User: Which surface of the target does this minibinder cover? The target is the chromosome segregation protein ParM from Enterobacterales.

Target: MENTTQHRNSSLQQDVLYVLLKIRARNRNPIPFTAIFTILNKGRSREIERPNLRISCRTLVERRLLLKYRDQRTLTVAYTLSDTGKELAETIRKGREEE

Starting binder: DRKSWDEKEGYRYFLEFLVEEIKIARRNWIEAIRSGASKKKVRKARDHLIHLIALFRELRRKYLRLLKNGVDPEEIKLSNQ

Co-folded model of the target and the binder:
Amino acid sequence: MENTTQHRNSSLQQDVLYVLLKIRARNRNPIPFTAIFTILNKGRSREIERPNLRISCRTLVERRLLLKYRDQRTLTVAYTLSDTGKELAETIRKGREEE
Amino acid sequence: DRKSWDEKEGYRYFLEFLVEEIKIARRNWIEAIRSGASKKKVRKARDHLIHLIALFRELRRKYLRLLKNGVDPEEIKLSNQ
Repeated sequence: MENTTQHRNSSLQQDVLYVLLKIRARNRNPIPFTAIFTILNKGRSREIERPNLRISCRTLVERRLLLKYRDQRTLTVAYTLSDTGKELAETIRKGREEE
Repeated sequence: DRKSWDEKEGYRYFLEFLVEEIKIARRNWIEAIRSGASKKKVRKARDHLIHLIALFRELRRKYLRLLKNGVDPEEIKLSNQ
């Protein structure tokens, strides 16, 4: 049974979903982890630690909100929103725009 | 398979996307100035542009390393004489 709509998503997880939704409007390709990391650290007073972002992305993949892509040669990773992840990200965007 | 990704191609596509985002951000900053937007709004537009340029530079450096570190199959063949 898929239970992704009943799980709470941390602030960092919500930020990942939101960033990927914004990029998706003009770029449908998988987004490198390093790009997500650099974007999320924009304007923050405290830098996000790479291990924490890795855990957040792994959790989002486990919950089927992200799709994970791996370069078999370099072993680096990139992500896209799943269909469910896109729907949740749109809900997050709507909530933020009403603020 | 949607689970595979080419790192070099992925960075190249993302850098191309960033070029377009930088153009848009520069236009938005200029428009904020021309329209007489608040100092706070103009500063936010400028800071956004600066952050996009910094992101582009960081990822371009990574991309250039990937190009430099690529192994040409012909070089491998020659080294095995």

Advisor: It covers a helical patch from ParM's Ile23 to Ile39, including the intervening loop, and neighbouring strands around Tyr69 and Thr76. Every structure and outcome here is a computer prediction, with nothing measured in a lab. Each round makes swaps in the best binder so far, the template, and is compared with it.

User: What do Y11K and L59A do?

Advisor: Together they rank far worse. In the template, Tyr11 in the first helix rests on ParM's Pro32, and Leu59 in the second on ParM's Ala35. The variant has no reliable pose, so lost nonpolar contact is only a plausible cause.

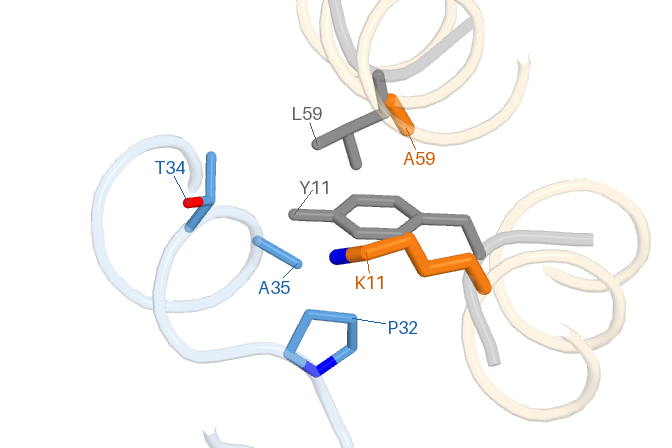
Y11K and L59A overlaid on the template's pose near ParM's Pro32, Thr34 and Ala35, with old side chains gray, new ones orange and target residues blue. Only one of the repeated predictions is pictured each time, with dashes for its possible hydrogen bonds; a bond that most other predictions lack is treated as absent in the text.

User: And F17L with L59D?

Advisor: Computed binding goes down sharply. Phe17, in the binder's first helix, lies against ParM's Ile23, Arg26 and Asn27. No dependable pose emerges for the variant, and either removing that ring or putting a charge beside ParM's Ala35 could be responsible.

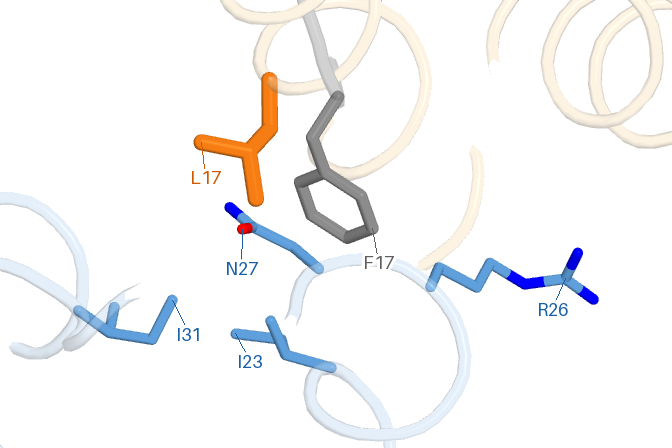
F17L beside ParM's Ile23, Arg26, Asn27 and Ile31.

User: What about F17R alone?

Advisor: It is predicted to be very harmful. The binder cannot be placed with confidence, perhaps because a positive side chain suits neither ParM's nonpolar Ile23 nor its positive Arg26.

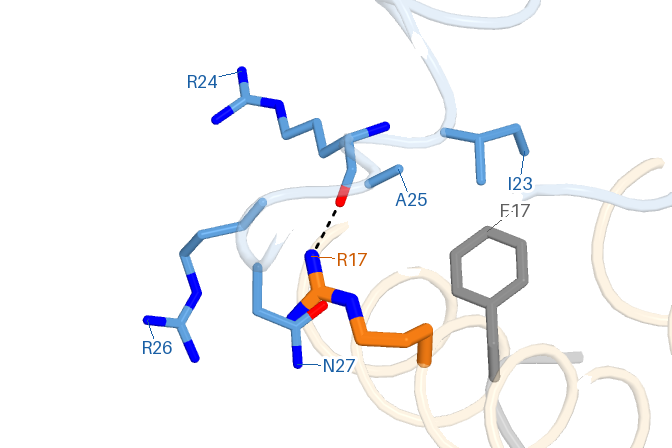
F17R near ParM's Ile23, Arg26 and Asn27.

User: How do W5I and L55V fare?

Advisor: They underperform badly in silico. Trp5, in the binder's opening loop, spreads across ParM's Pro30, Pro32, Tyr69 and Thr76 to Ala78, while Leu55 in the second helix meets ParM's Thr38 and Ile39. Both replacements are smaller and may leave gaps, but the variant's pose is uncertain and neither swap can be singled out.

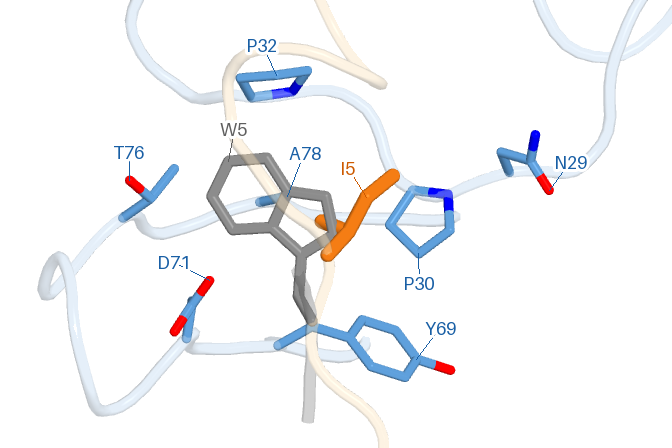
W5I among ParM's Pro30, Pro32, Tyr69, Thr76 and Ala78.

User: And F17Q?

Advisor: It ranks far worse. Glutamine still touches ParM's Arg26 and Asn27 but loses Ile23, suggesting that the ring's hydrophobic contact matters.

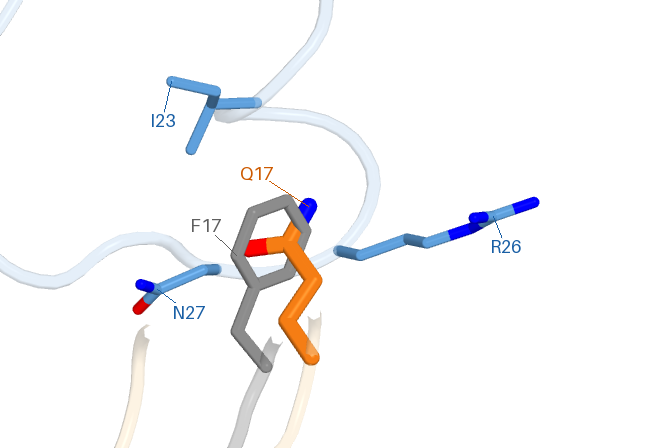
F17Q beside ParM's Ile23, Arg26 and Asn27.

User: What does E7I do?

Advisor: It is expected to reduce affinity. Glu7, early in the binder's first helix, hydrogen-bonds to ParM's Thr74 and Thr76. Isoleucine stays against ParM's Asp71 and Thr76 but loses those bonds and finds no new partner, which may explain the drop. Contacts gained by the binder's tail do not compensate.

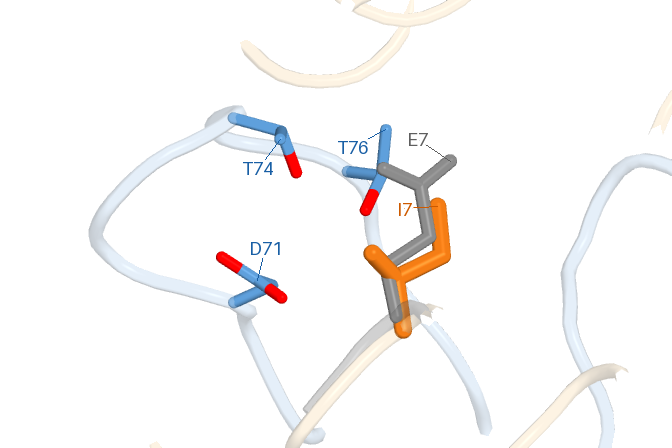
E7I near ParM's Asp71, Thr74 and Thr76.

User: What about R2A?

Advisor: It ranks better and becomes the template. In the opening loop, Arg2 touches only ParM's Tyr69, whereas alanine also meets Lys68 and Arg70. Binder Lys3 gains a backbone hydrogen bond with ParM's Lys68. Removing a positive charge probably lets the loop settle along this positively charged strand.

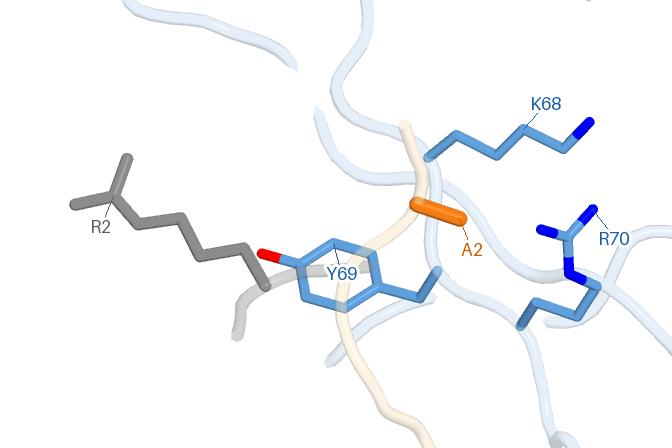
R2A at ParM's Lys68, Tyr69 and Arg70, with the old binder overlaid on the new pose.

User: And E7D with I24V?

Advisor: Computed binding goes down steeply, with no trustworthy pose. Both swaps shorten first-helix side chains, so Asp7 may fall short of ParM's Thr74, or Val24 may lose the contact Ile24 makes with ParM's Arg26.

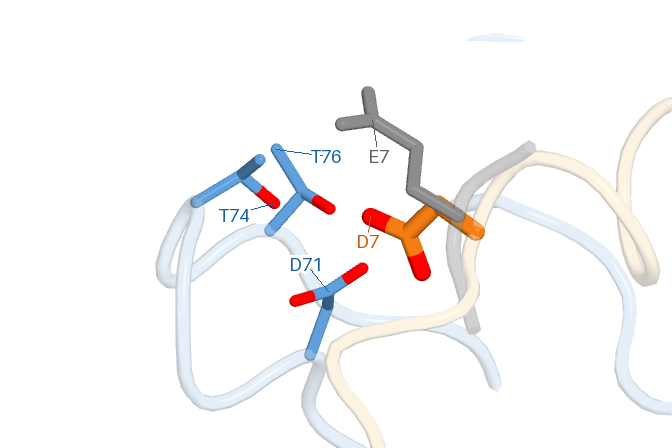
E7D overlaid on the template's pose near ParM's Asp71, Thr74 and Thr76.

User: What happens with K3E and E7K?

Advisor: The pair is predicted to be very harmful. The template's Lys3 pairs through its backbone with ParM's Lys68 and Arg70, and its Glu7 sits near ParM's negative Asp71. Lysine might seem a better neighbour for that acid, but it could forfeit the bond to ParM's Thr74. Without a credible pose, the cause stays open.

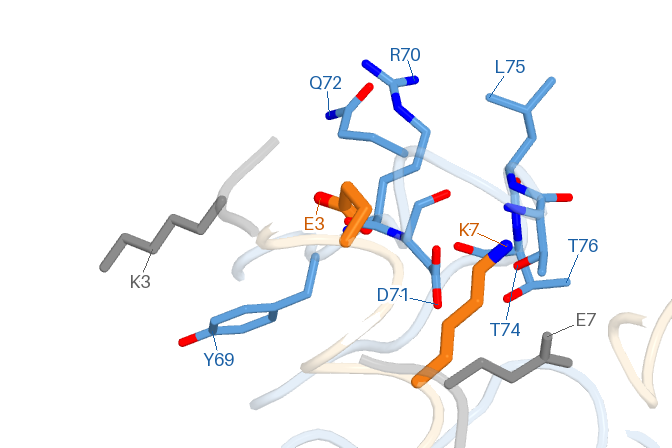
E7K and K3E overlaid on the template's pose along ParM's Tyr69, Arg70, Asp71 and Thr74.

User: And A2I with K77D?

Advisor: They rank far better, and both enter the template. Ile2 touches the same ParM residues as alanine. In the binder's tail, Lys77 has no lasting partner, but Asp77 forms salt bridges with ParM's Arg54, Lys68 and Arg70, plus a backbone hydrogen bond with Leu75. Binder Tyr11 also shifts from ParM's Pro32 to Thr34. Matching that positive cluster is a likely explanation, though neither swap is tested alone.

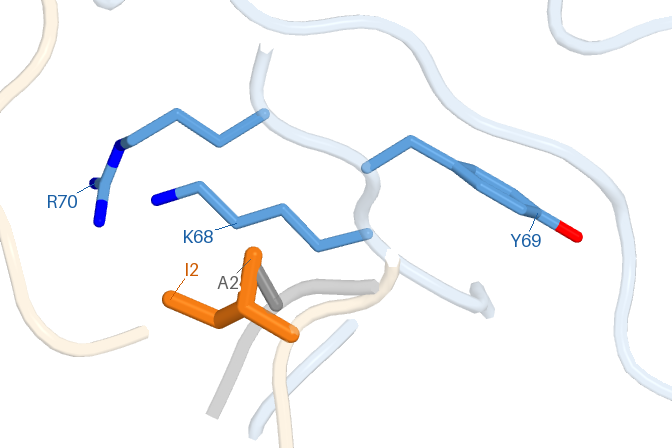
A2I against ParM's Lys68, Tyr69 and Arg70.

User: What do W5Y and Y11M do?

Advisor: They are expected to enhance affinity, and both are carried forward. Tyr5 keeps a ring on ParM's strands and the backbone bond with Arg70, but gives up Pro32 and Thr76. Met11 reaches ParM's Pro32 as well as Thr34, so the two may share this surface more comfortably.

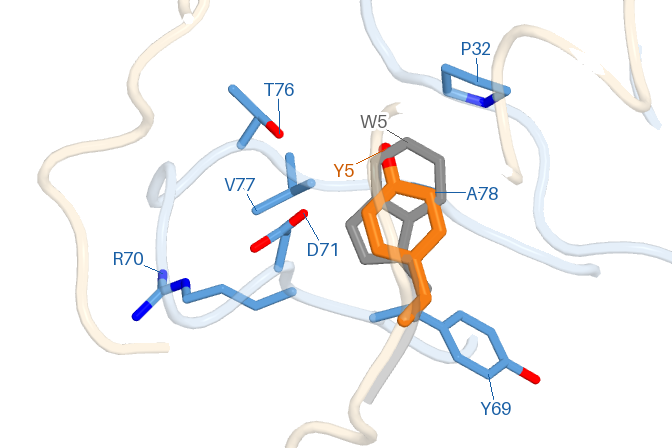
W5Y near ParM's Pro32, Tyr69, Arg70, Thr76 and Ala78.

User: How about D6I?

Advisor: It underperforms severely in silico. Asp6, in the opening loop, lies close to ParM's Asp71, so removing its charge might seem favorable, yet no reliable pose results. The contacts don't explain this.

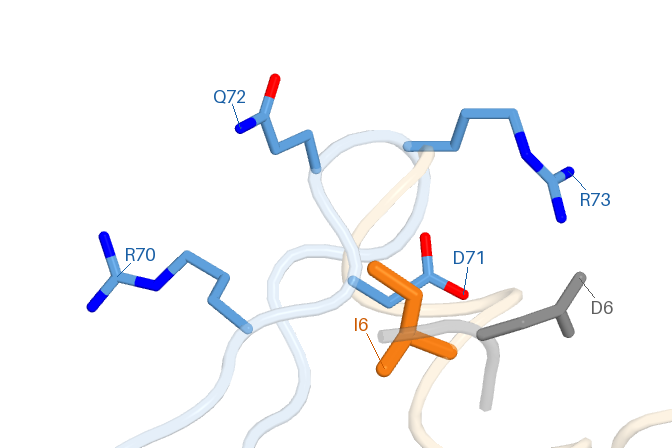
D6I overlaid on the template's pose near ParM's Arg70, Asp71, Gln72 and Arg73.

User: And Y5Q with I24R?

Advisor: They rank far worse, and the binder's placement is uncertain. Gln5 removes the ring lying on ParM's Tyr69, Val77 and Ala78, while Arg24 puts a positive charge where isoleucine touches ParM's Arg26. Either could be costly.

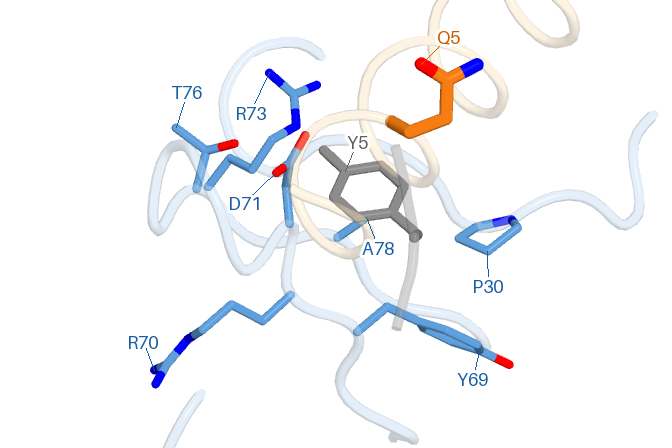
Y5Q overlaid on the template's pose near ParM's Tyr69, Arg70, Asp71 and Ala78.

User: What does E7Y do?

Advisor: It is predicted to be harmless, ranking about the same, so the template keeps Glu7. Tyrosine loses the hydrogen bonds to ParM's Thr74 and Thr76 but lies against both and reaches Thr34, while binder Tyr5 picks up a bond to Thr76. These gains may offset the loss in a way isoleucine does not.

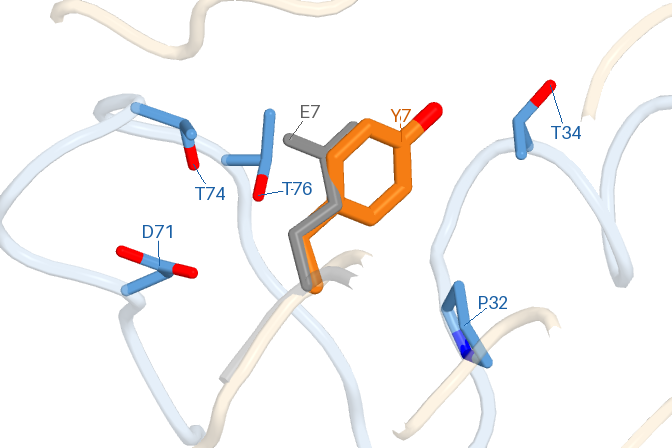
E7Y among ParM's Thr34, Asp71, Thr74 and Thr76.

User: And H51D?

Advisor: Computed binding is essentially unchanged, and the template stays. Either residue at this second-helix position touches ParM's Lys42. Aspartate forms no salt bridge there, and binder Glu58 loses its own with that lysine, at little apparent cost.

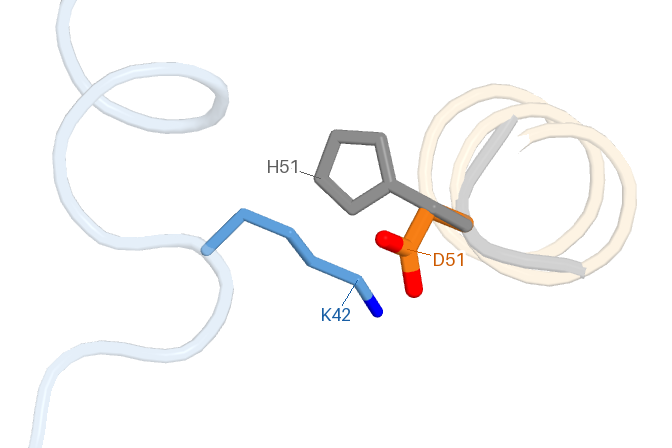
H51D beside ParM's Lys42.

User: What about V71H?

Advisor: It ranks worse. Val71, in the binder's tail, rests on ParM's Thr74, whereas histidine makes no consistent contact. The larger, more polar ring probably fits less well, even though binder Ile76 gains contact with ParM's Leu75.

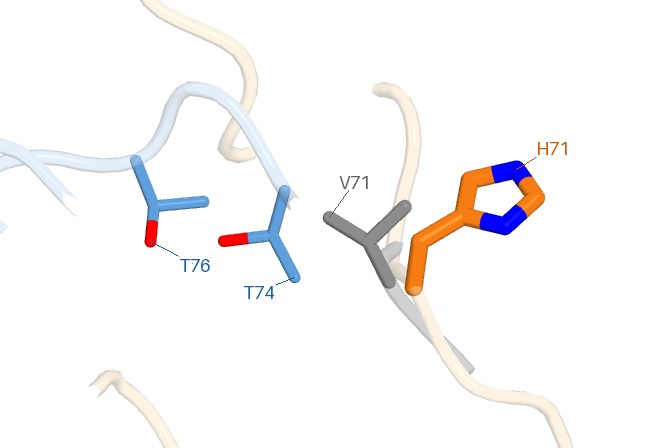
V71H near ParM's Thr74 and Thr76.

User: And Y13M with F17L?

Advisor: They are expected to reduce affinity. In the first helix, Met13 settles on ParM's Asn29, which tyrosine only grazes. Leu17 keeps ParM's Arg26 and Asn27 but loses Ile23, and binder Lys62 loses its hydrogen bond to ParM's Thr34. The missing Ile23 contact echoes F17Q, though this round does not separate the swaps.

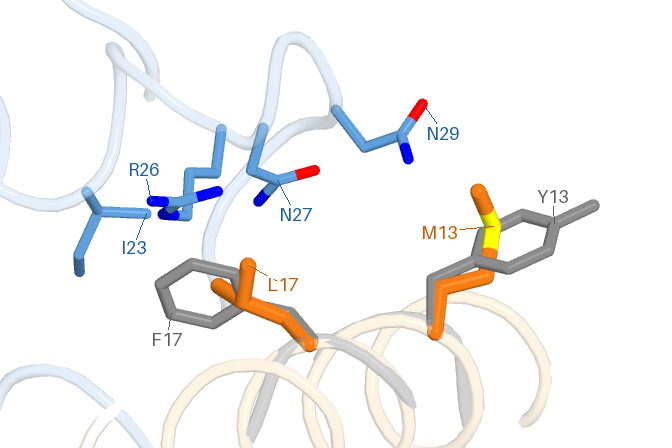
F17L and Y13M beside ParM's Ile23, Arg26, Asn27 and Asn29.

User: Which design is best overall?

Advisor: The one carrying R2I, W5Y, Y11M and K77D. It ranks far better than the start, and its interface is predicted with confidence.

Final binder: DIKSYDEKEGMRYFLEFLVEEIKIARRNWIEAIRSGASKKKVRKARDHLIHLIALFRELRRKYLRLLKNGVDPEEIDLSNQ

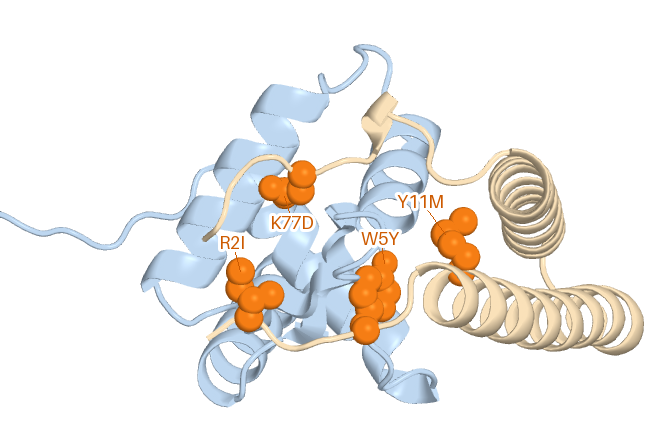
The whole final complex, with ParM pale blue, the binder pale orange and side chains that differ from the start as orange spheres.

User: So what does ParM want from a binder?

Advisor: The predictions favor an opening loop whose backbone pairs with ParM's Lys68 and Arg70, with a nonpolar residue at binder position 2 and an aromatic ring at 5. Position 7 does best with glutamate or tyrosine, and Met11 works alongside Tyr5.

On the helical patch, they favor binder Phe17 reaching ParM's Ile23. The binder's Phe14, Ile24, Leu55 and Leu59 extend the nonpolar contact, though none is tested alone. In the tail, they favor valine at 71 and, in company with Ile2, an aspartate at 77 facing ParM's Arg54, Lys68 and Arg70.

They argue against arginine at binder position 2, isoleucine at 6 or 7, histidine at 71, and giving up the ring at 17 or, probably, at 5.